The target is a DUF86 domain-containing protein from the Patescibacteria group: MSIPSFNPKKNYLVYITDIIEAIDLIDIYCKGVSEERFSQDIQLQDSVIRRFQIIGEAAGHIPDELRKEFPNIPWKKIVAQRNLIIHDYATVRSGEVWMVIQKDLPVLKPQLIVVKEYLQKQ

The starting binder is a 124-residue nanobody: QLQLVESGGGLVQAGGSLRLSCTASGRTYVMGWFRQGPGKEREFVASINSYFDDTYYADSVKGRFTISRDNAKNTLYLQMNSLKSEDTAVYYCAKISALLVPELHGTVENADVWGKGTRVTVSS

Predicted starting complex, target first:
Amino acid sequence: MSIPSFNPKKNYLVYITDIIEAIDLIDIYCKGVSEERFSQDIQLQDSVIRRFQIIGEAAGHIPDELRKEFPNIPWKKIVAQRNLIIHDYATVRSGEVWMVIQKDLPVLKPQLIVVKEYLQKQ
Amino acid sequence: QLQLVESGGGLVQAGGSLRLSCTASGRTYVMGWFRQGPGKEREFVASINSYFDDTYYADSVKGRFTISRDNAKNTLYLQMNSLKSEDTAVYYCAKISALLVPELHGTVENADVWGKGTRVTVSS
Repeated sequence: MSIPSFNPKKNYLVYITDIIEAIDLIDIYCKGVSEERFSQDIQLQDSVIRRFQIIGEAAGHIPDELRKEFPNIPWKKIVAQRNLIIHDYATVRSGEVWMVIQKDLPVLKPQLIVVKEYLQKQ
Repeated sequence: QLQLVESGGGLVQAGGSLRLSCTASGRTYVMGWFRQGPGKEREFVASINSYFDDTYYADSVKGRFTISRDNAKNTLYLQMNSLKSEDTAVYYCAKISALLVPELHGTVENADVWGKGTRVTVSS
């Protein structure tokens, strides 16, 4: 597909929106859920892990030129956390996933909203 | 329950060196060192993320301190070189509860398990 390189900002807006929506779904899935409940609920864990895979995949489409405009966002780590879940699944503990939900995501979401607003103005 | 035990503190002359150790009773990914000087609040010194192999330092210690970890021994180290009197503090090992966003390493609120501390005194 060669066409997106001439109108790349509409495509990147879709990817950023997908990331934000995946974070919103994780918030919905975990609403009212304790860490203990999360650790025991395999179906919930699988649903959250799928949202993290979507986040990583969409972030992987964001080019270096856009990433340089937002250097405070850990783009490489956001992409690589997909590999943590996919390649190290047997060693990834629900506690590490829970920590990202509770600590990292609330900081990342506002930063991604700034990227979305930037792209909407283009 | 994760327990953290620091060691290696002591009295050292300015310009000298010390190495602090922290042994963890269990597996962790993000750990750090904090310190509390006389009459001051606890402040961030350094952190290491063993999954991504990256390190972060407070500006006041960059180039003088090196954080490292031996994952086989569950042991965190802080090599402190070119020590100054302002480095005098109780040094605390901590488990940090944030994985992706390094700015979260620098706040006391994101450290959820603490050691009892080890005292470092730098004399002039």

Residues are numbered sequentially along each chain, not by an antibody scheme. The site is mostly helical and spans target residues P74 to Q111. It mixes nonpolar side chains (L84, M99, V100, V107) with charged ones (K77, E96, K103, D104). Binder residues 51 to 56 face target K77 and L84, while the backbone of binder residues 99 to 101 hydrogen-bonds to target D104. All structures and outcomes here are computed predictions, untested by experiment.

## Trial 1: positions 98 and 100

What happens when the starting binder takes the swaps A98->L and L100->Y?

Result: The pair is predicted to be severely damaging. Binder A98 only grazes the target, whereas L100 rests against target Q81, V100 and D104. The variant has no reliable pose. Crowding by the larger side chains is plausible, but neither swap can be singled out. The starting design remains the incumbent, the best so far.

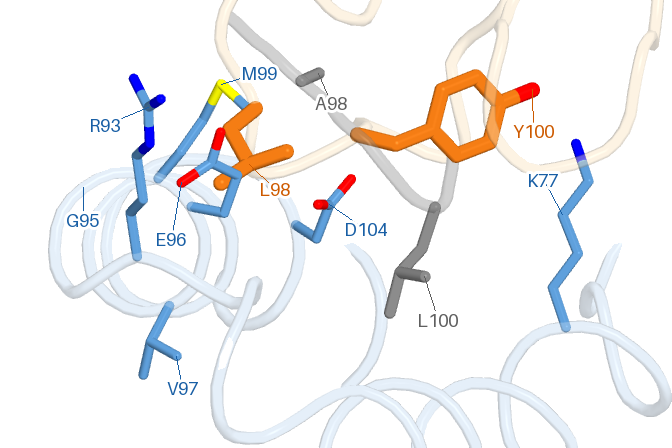
A98->L and L100->Y are overlaid on the earlier pose near target K77, E96, M99 and D104, with old side chains gray, new ones orange and target residues blue. Here and below, any dashes link polar atoms that lie close in one sampled model; a bond that most other predictions lack is treated as absent in the text.

## Trial 2: positions 54 and 99

How does the binder fare with D54->R and L99->Y?

Result: These swaps are predicted to impair binding greatly, and both are dropped. Binder D54 forms a salt bridge with target K77, and binder L99 lies against target V100. The variant cannot be placed with confidence. Arginine may repel the lysine, and tyrosine may fit poorly, but their effects are not separated.

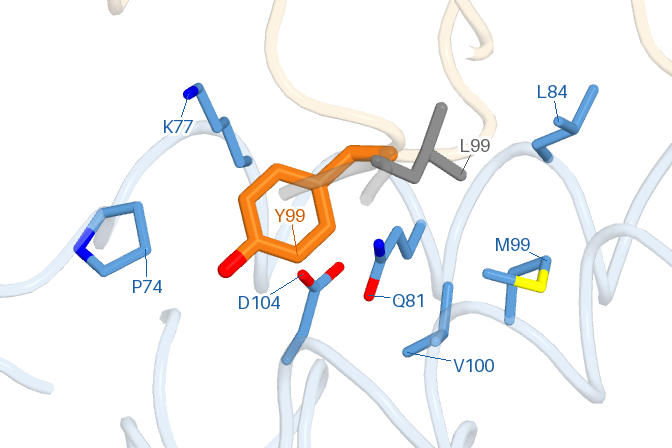
L99->Y is shown with target Q81, L84, V100 and D104.

## Trial 3: position 99

What does L99->G do on its own?

Result: It is predicted to be highly damaging, so leucine stays. Glycine removes the side chain that meets target V100, and no dependable pose emerges. Its backbone could still bond to target D104 in principle, so lost nonpolar packing or a looser loop is the likelier cause.

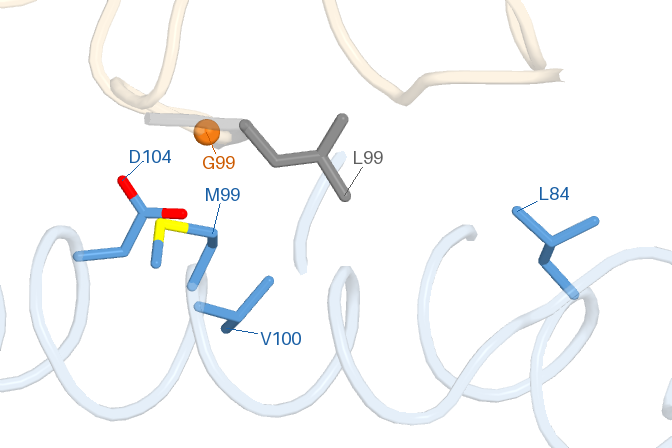
L99->G appears beside target L84, M99, V100 and D104.

## Trial 4: position 108

Does V108->I make a difference?

Result: The swap is predicted to be tolerated, with essentially no change, and the incumbent stands. Neither side chain makes lasting contact with the target, which may be why the extra carbon matters so little.

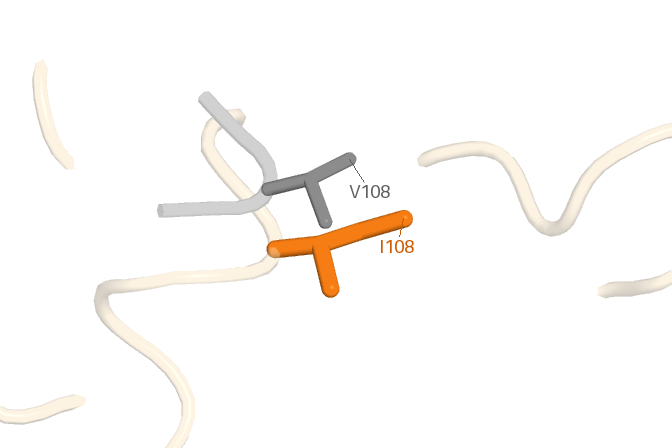
V108->I is shown with no target residue close enough to draw.

## Trial 5: position 101

What follows from V101->I?

Result: This swap is predicted to improve binding and joins the incumbent. Like valine, isoleucine touches target D104, V107 and L108 and bonds to D104 through its backbone. The pose shifts, however. Target E96 gains a salt bridge with binder K95 and a hydrogen bond from the backbone of binder A98, but loses contact with binder Y29. Binder L99 replaces S97 against target K103 and gives up its backbone bond to target D104. The slightly larger branched side chain may suit this nonpolar patch, though the benefit could also come from the rearrangement.

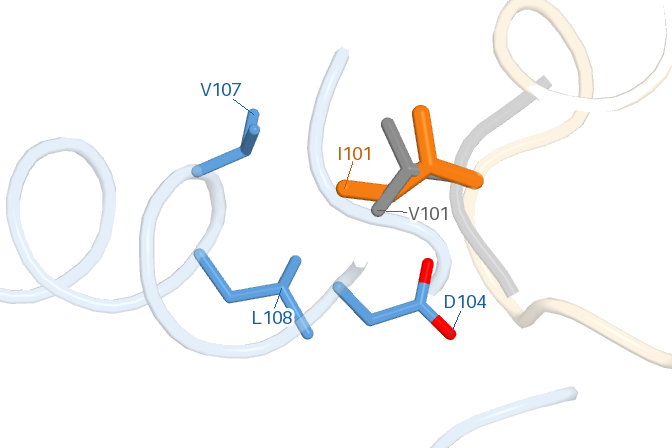
V101->I is drawn with target D104, V107 and L108.

## Trial 6: position 100

How does the new incumbent respond to L100->Y alone?

Result: Tyrosine is predicted to impair binding and is not kept. Binder L100 sits among target K77, Q81, V100 and D104, with its backbone bonded to D104. The variant lacks a trustworthy pose, suggesting that a broad, rigid ring fits this space less well than leucine.

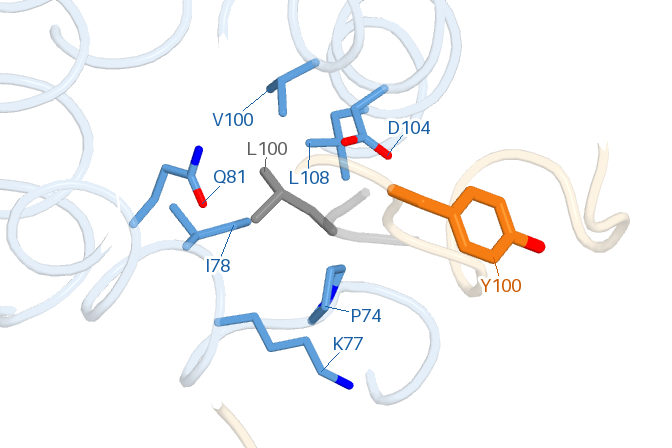
L100->Y is overlaid on the earlier pose among target K77, Q81, V100 and D104.

## Trial 7: positions 106 and 107

What is the effect of G106->K with T107->N?

Result: Together they are predicted to be advantageous, and both are carried forward. Neither position contacts the target consistently before or after, so the contacts do not explain the gain, and neither swap can claim it alone.

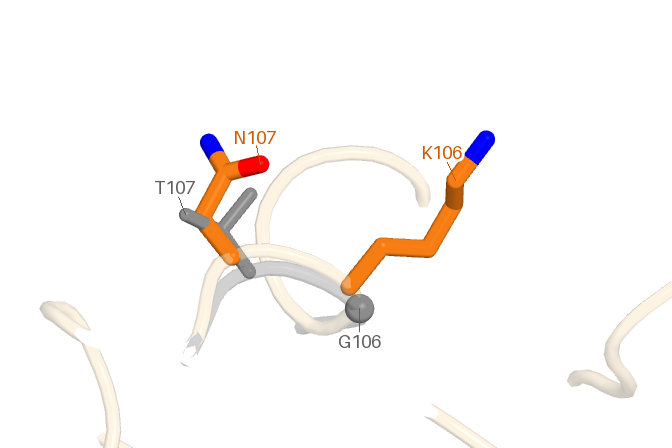
G106->K and T107->N appear with no target residue in drawing range.

## Trial 8: position 105

What comes of H105->P?

Result: Proline is predicted to be tolerated but neutral, so histidine stays. Neither residue holds a contact with the target, yet the pose moves. Binder Y29 meets target E96, binder I101 reaches target P74, and binder L99 regains its backbone bond to target D104 while leaving target M99. Binder K95 and A98 lose their bonds to target E96. These gains and losses may roughly cancel.

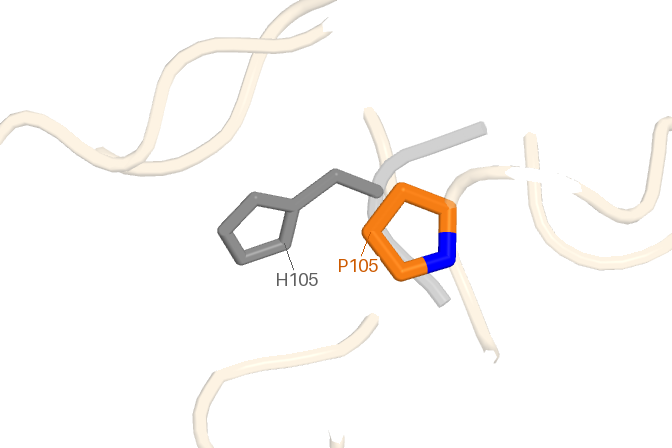
H105->P is shown without target residues, none being near enough.

## Trial 9: positions 52 and 99

How do F52->G and L99->F perform together?

Result: They are predicted to impair binding severely and are discarded. Binder F52 lies across target K76, K77 and A80, while binder L99 nestles against target M99, V100, K103 and D104. No reliable pose remains. Removing one ring may cost packing, and adding the other may crowd the loop; either could be responsible.

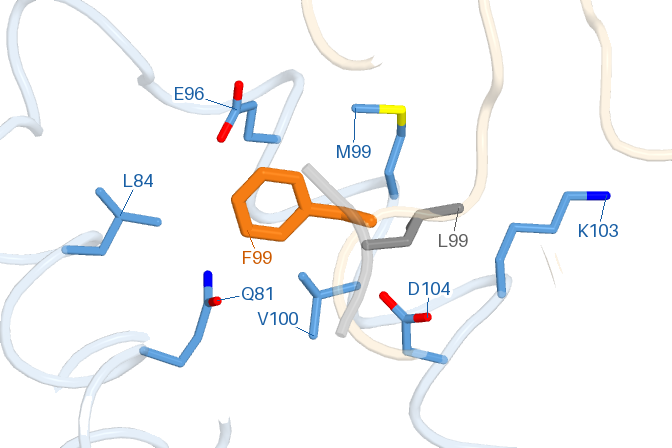
L99->F is drawn among target L84, M99, V100, K103 and D104.

## Trial 10: position 110

What does N110->S change?

Result: The swap is predicted to be damaging, and asparagine is retained. Binder N110 leans on target M99, which serine only brushes. The shorter side chain probably lacks the reach to maintain that contact.

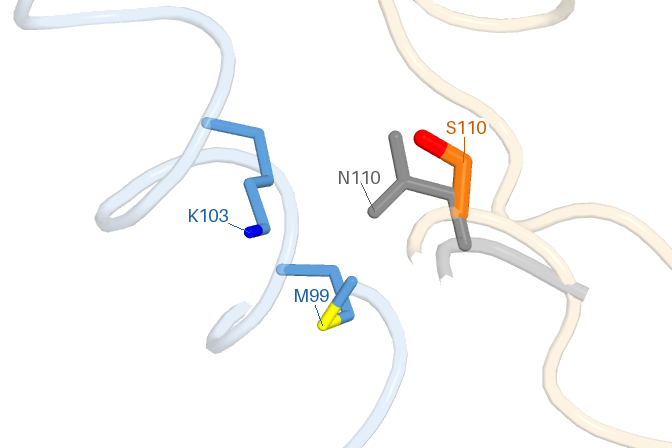
N110->S appears beside target M99 and K103.

## Trial 11: positions 52 and 98

What if F52->Y is combined with A98->R?

Result: The combination is predicted to be very damaging, leaving the incumbent in place. Binder F52 covers target K76, K77 and A80, and the backbone of binder A98 bonds to target E96. The variant's placement is uncertain. Arginine's bulk or tyrosine's added hydroxyl may be hard to accommodate, but this trial cannot tell which.

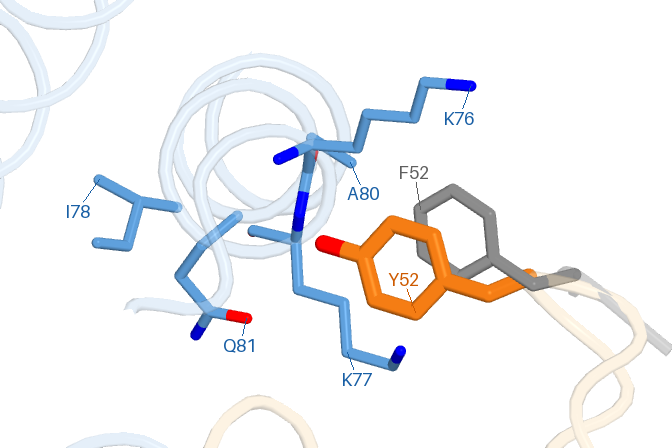
F52->Y is overlaid on the earlier pose near target K76, K77 and A80.

## Trial 12: position 104

How does the binder swap L104->E turn out?

Result: Glutamate is predicted to impair binding sharply and is rejected. Binder L104 rests against target K103 and D104, whereas the variant finds no convincing pose. Although glutamate might pair with the lysine, repulsion from the aspartate and the loss of nonpolar surface plausibly outweigh that.

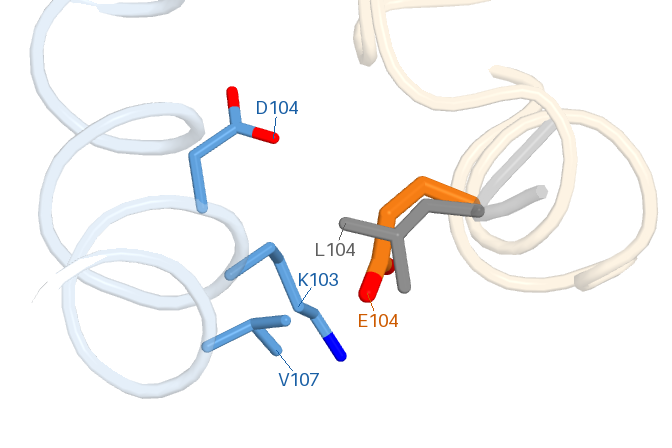
L104->E is overlaid on the earlier pose beside target K103, D104 and V107.

## Trial 13: position 98

What happens with A98->G?

Result: Glycine is predicted to be advantageous and enters the incumbent. Alanine's backbone bond to target E96 disappears, and glycine merely grazes target D104. As the pose shifts, binder Y29 meets target E96, binder Y56 hydrogen-bonds to target K77, and binder S97 moves from target M99 to K103. Binder K95 loses its salt bridge, and binder L99 leaves target M99. Glycine's small size and flexibility may let other residues settle more favorably.

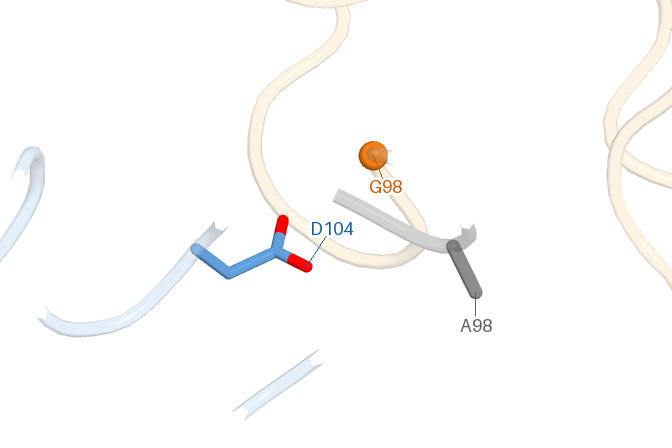
A98->G is shown near target D104, with the old binder overlaid on the new pose.

## Trial 14: positions 51 and 100

Where do Y51->D and L100->R lead?

Result: The pair is predicted to be severely damaging, and neither is adopted. Binder Y51 lies against target L84 and hydrogen-bonds to its backbone, while binder L100 contacts target K77, Q81 and D104. The variant cannot be reliably positioned. Both swaps put charge where uncharged side chains pack, so either may contribute.

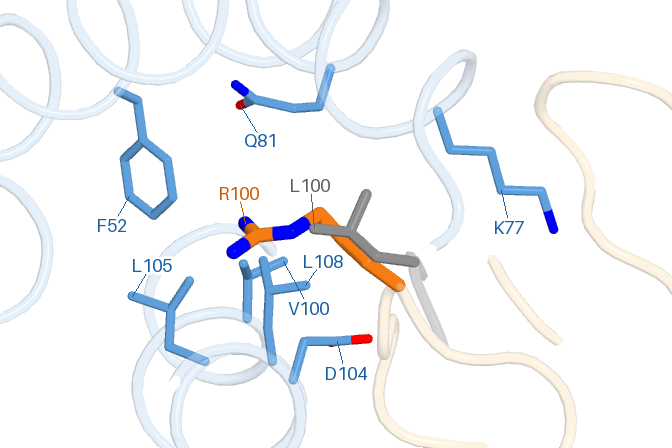
L100->R is overlaid on the earlier pose among target K77, Q81, V100, D104 and L108.

## Trial 15: positions 29 and 98

What do Y29->L and G98->N bring?

Result: They are predicted to impair binding, so the incumbent holds. Binder Y29 touches target L84 and E96, but leucine keeps no stable contact. The backbone of binder N98 bonds to target E96. In the shifted pose, binder K95 regains its salt bridge to E96, binder F52 reaches target K76, and binder S97 trades target K103 for M99. Binder L99 loses its backbone bond to target D104. The new contacts apparently fail to offset the losses, though neither swap is isolated.

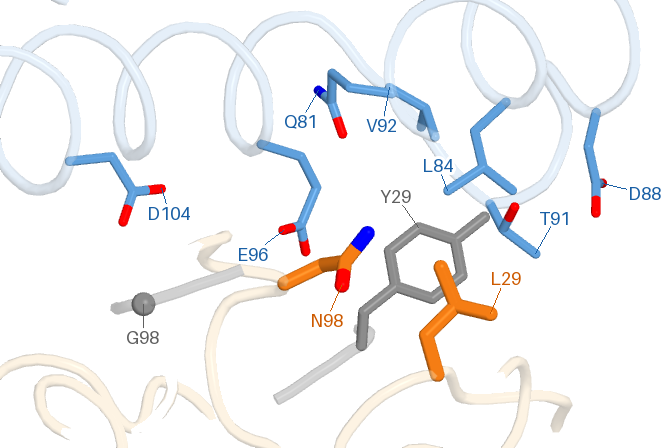
Y29->L and G98->N are drawn with target L84, E96 and D104.

## Trial 16: position 100

What does L100->R do by itself?

Result: Arginine is predicted to impair binding greatly, and leucine remains. Binder L100 fits against target K77, Q81 and D104, with a backbone bond to D104, while the variant has no credible pose. This swap therefore does harm without Y51->D. Taken with tyrosine's result, it suggests a space suited to a compact nonpolar side chain, despite the nearby aspartate.

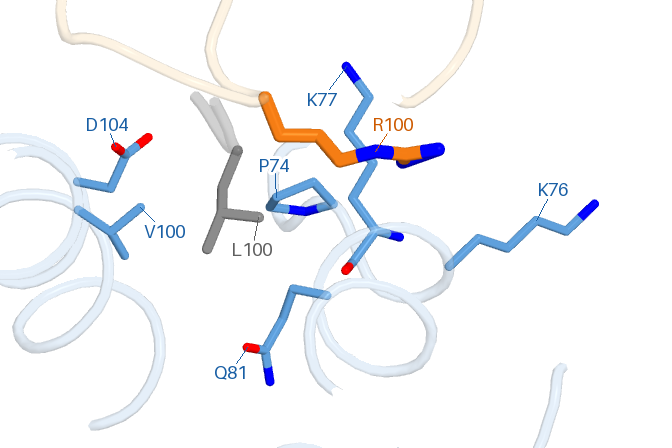
L100->R is overlaid on the earlier pose near target P74, K77, Q81, V100 and D104.

## The best design and what the predictions favor

The best design carries A98->G, V101->I, G106->K and T107->N: QLQLVESGGGLVQAGGSLRLSCTASGRTYVMGWFRQGPGKEREFVASINSYFDDTYYADSVKGRFTISRDNAKNTLYLQMNSLKSEDTAVYYCAKISGLLIPELHKNVENADVWGKGTRVTVSS

It is predicted to bind far better than the start, with moderate confidence in the modelled interface.

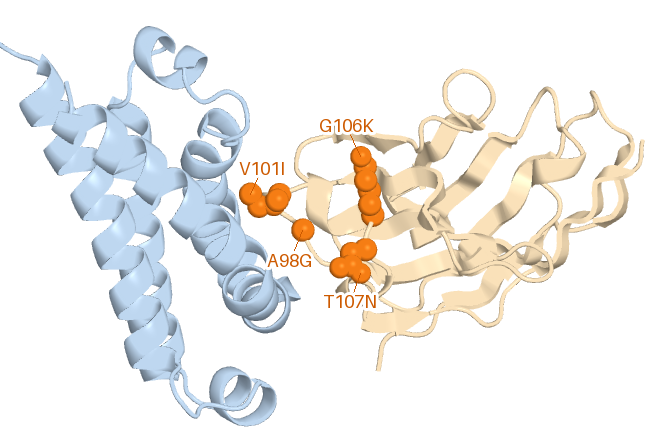
The whole complex is shown with the target pale blue, the binder pale orange and the side chains that differ from the start as orange spheres.

The predictions favor a binder loop that offers backbone hydrogen bonds to target D104 and surrounds it with aliphatic side chains. Binder L99 covers target L84 and V100, binder L100 meets target K77 and Q81, binder I101 reaches target P74 and V107, and binder L104 lies along target K103. Single swaps favor leucine at binder positions 99, 100 and 104, isoleucine over valine at 101, and glycine over alanine at 98. They also favor asparagine over serine at 110, which hydrogen-bonds to target K103 in the best design. Binder K106 and N107 are favored as a pair, for no evident structural reason.

Around that loop, the modelled interface uses aromatic binder residues: Y29 and Y51 against target L84, and F52 against target K77 and A80. Binder D54 and Y56 give target K77 polar partners, and binder T28 does the same for target E96. Support for these choices is weaker, because they are changed only in pairs or not at all.

The predictions argue against removing the side chain at binder position 99, placing tyrosine or arginine at 100, or placing glutamate at 104. Rings at 99 and large residues at 98 also look unfavorable, though only from paired swaps. On this target, a nearby charge is not reason enough to replace a well-packed leucine with the opposite charge.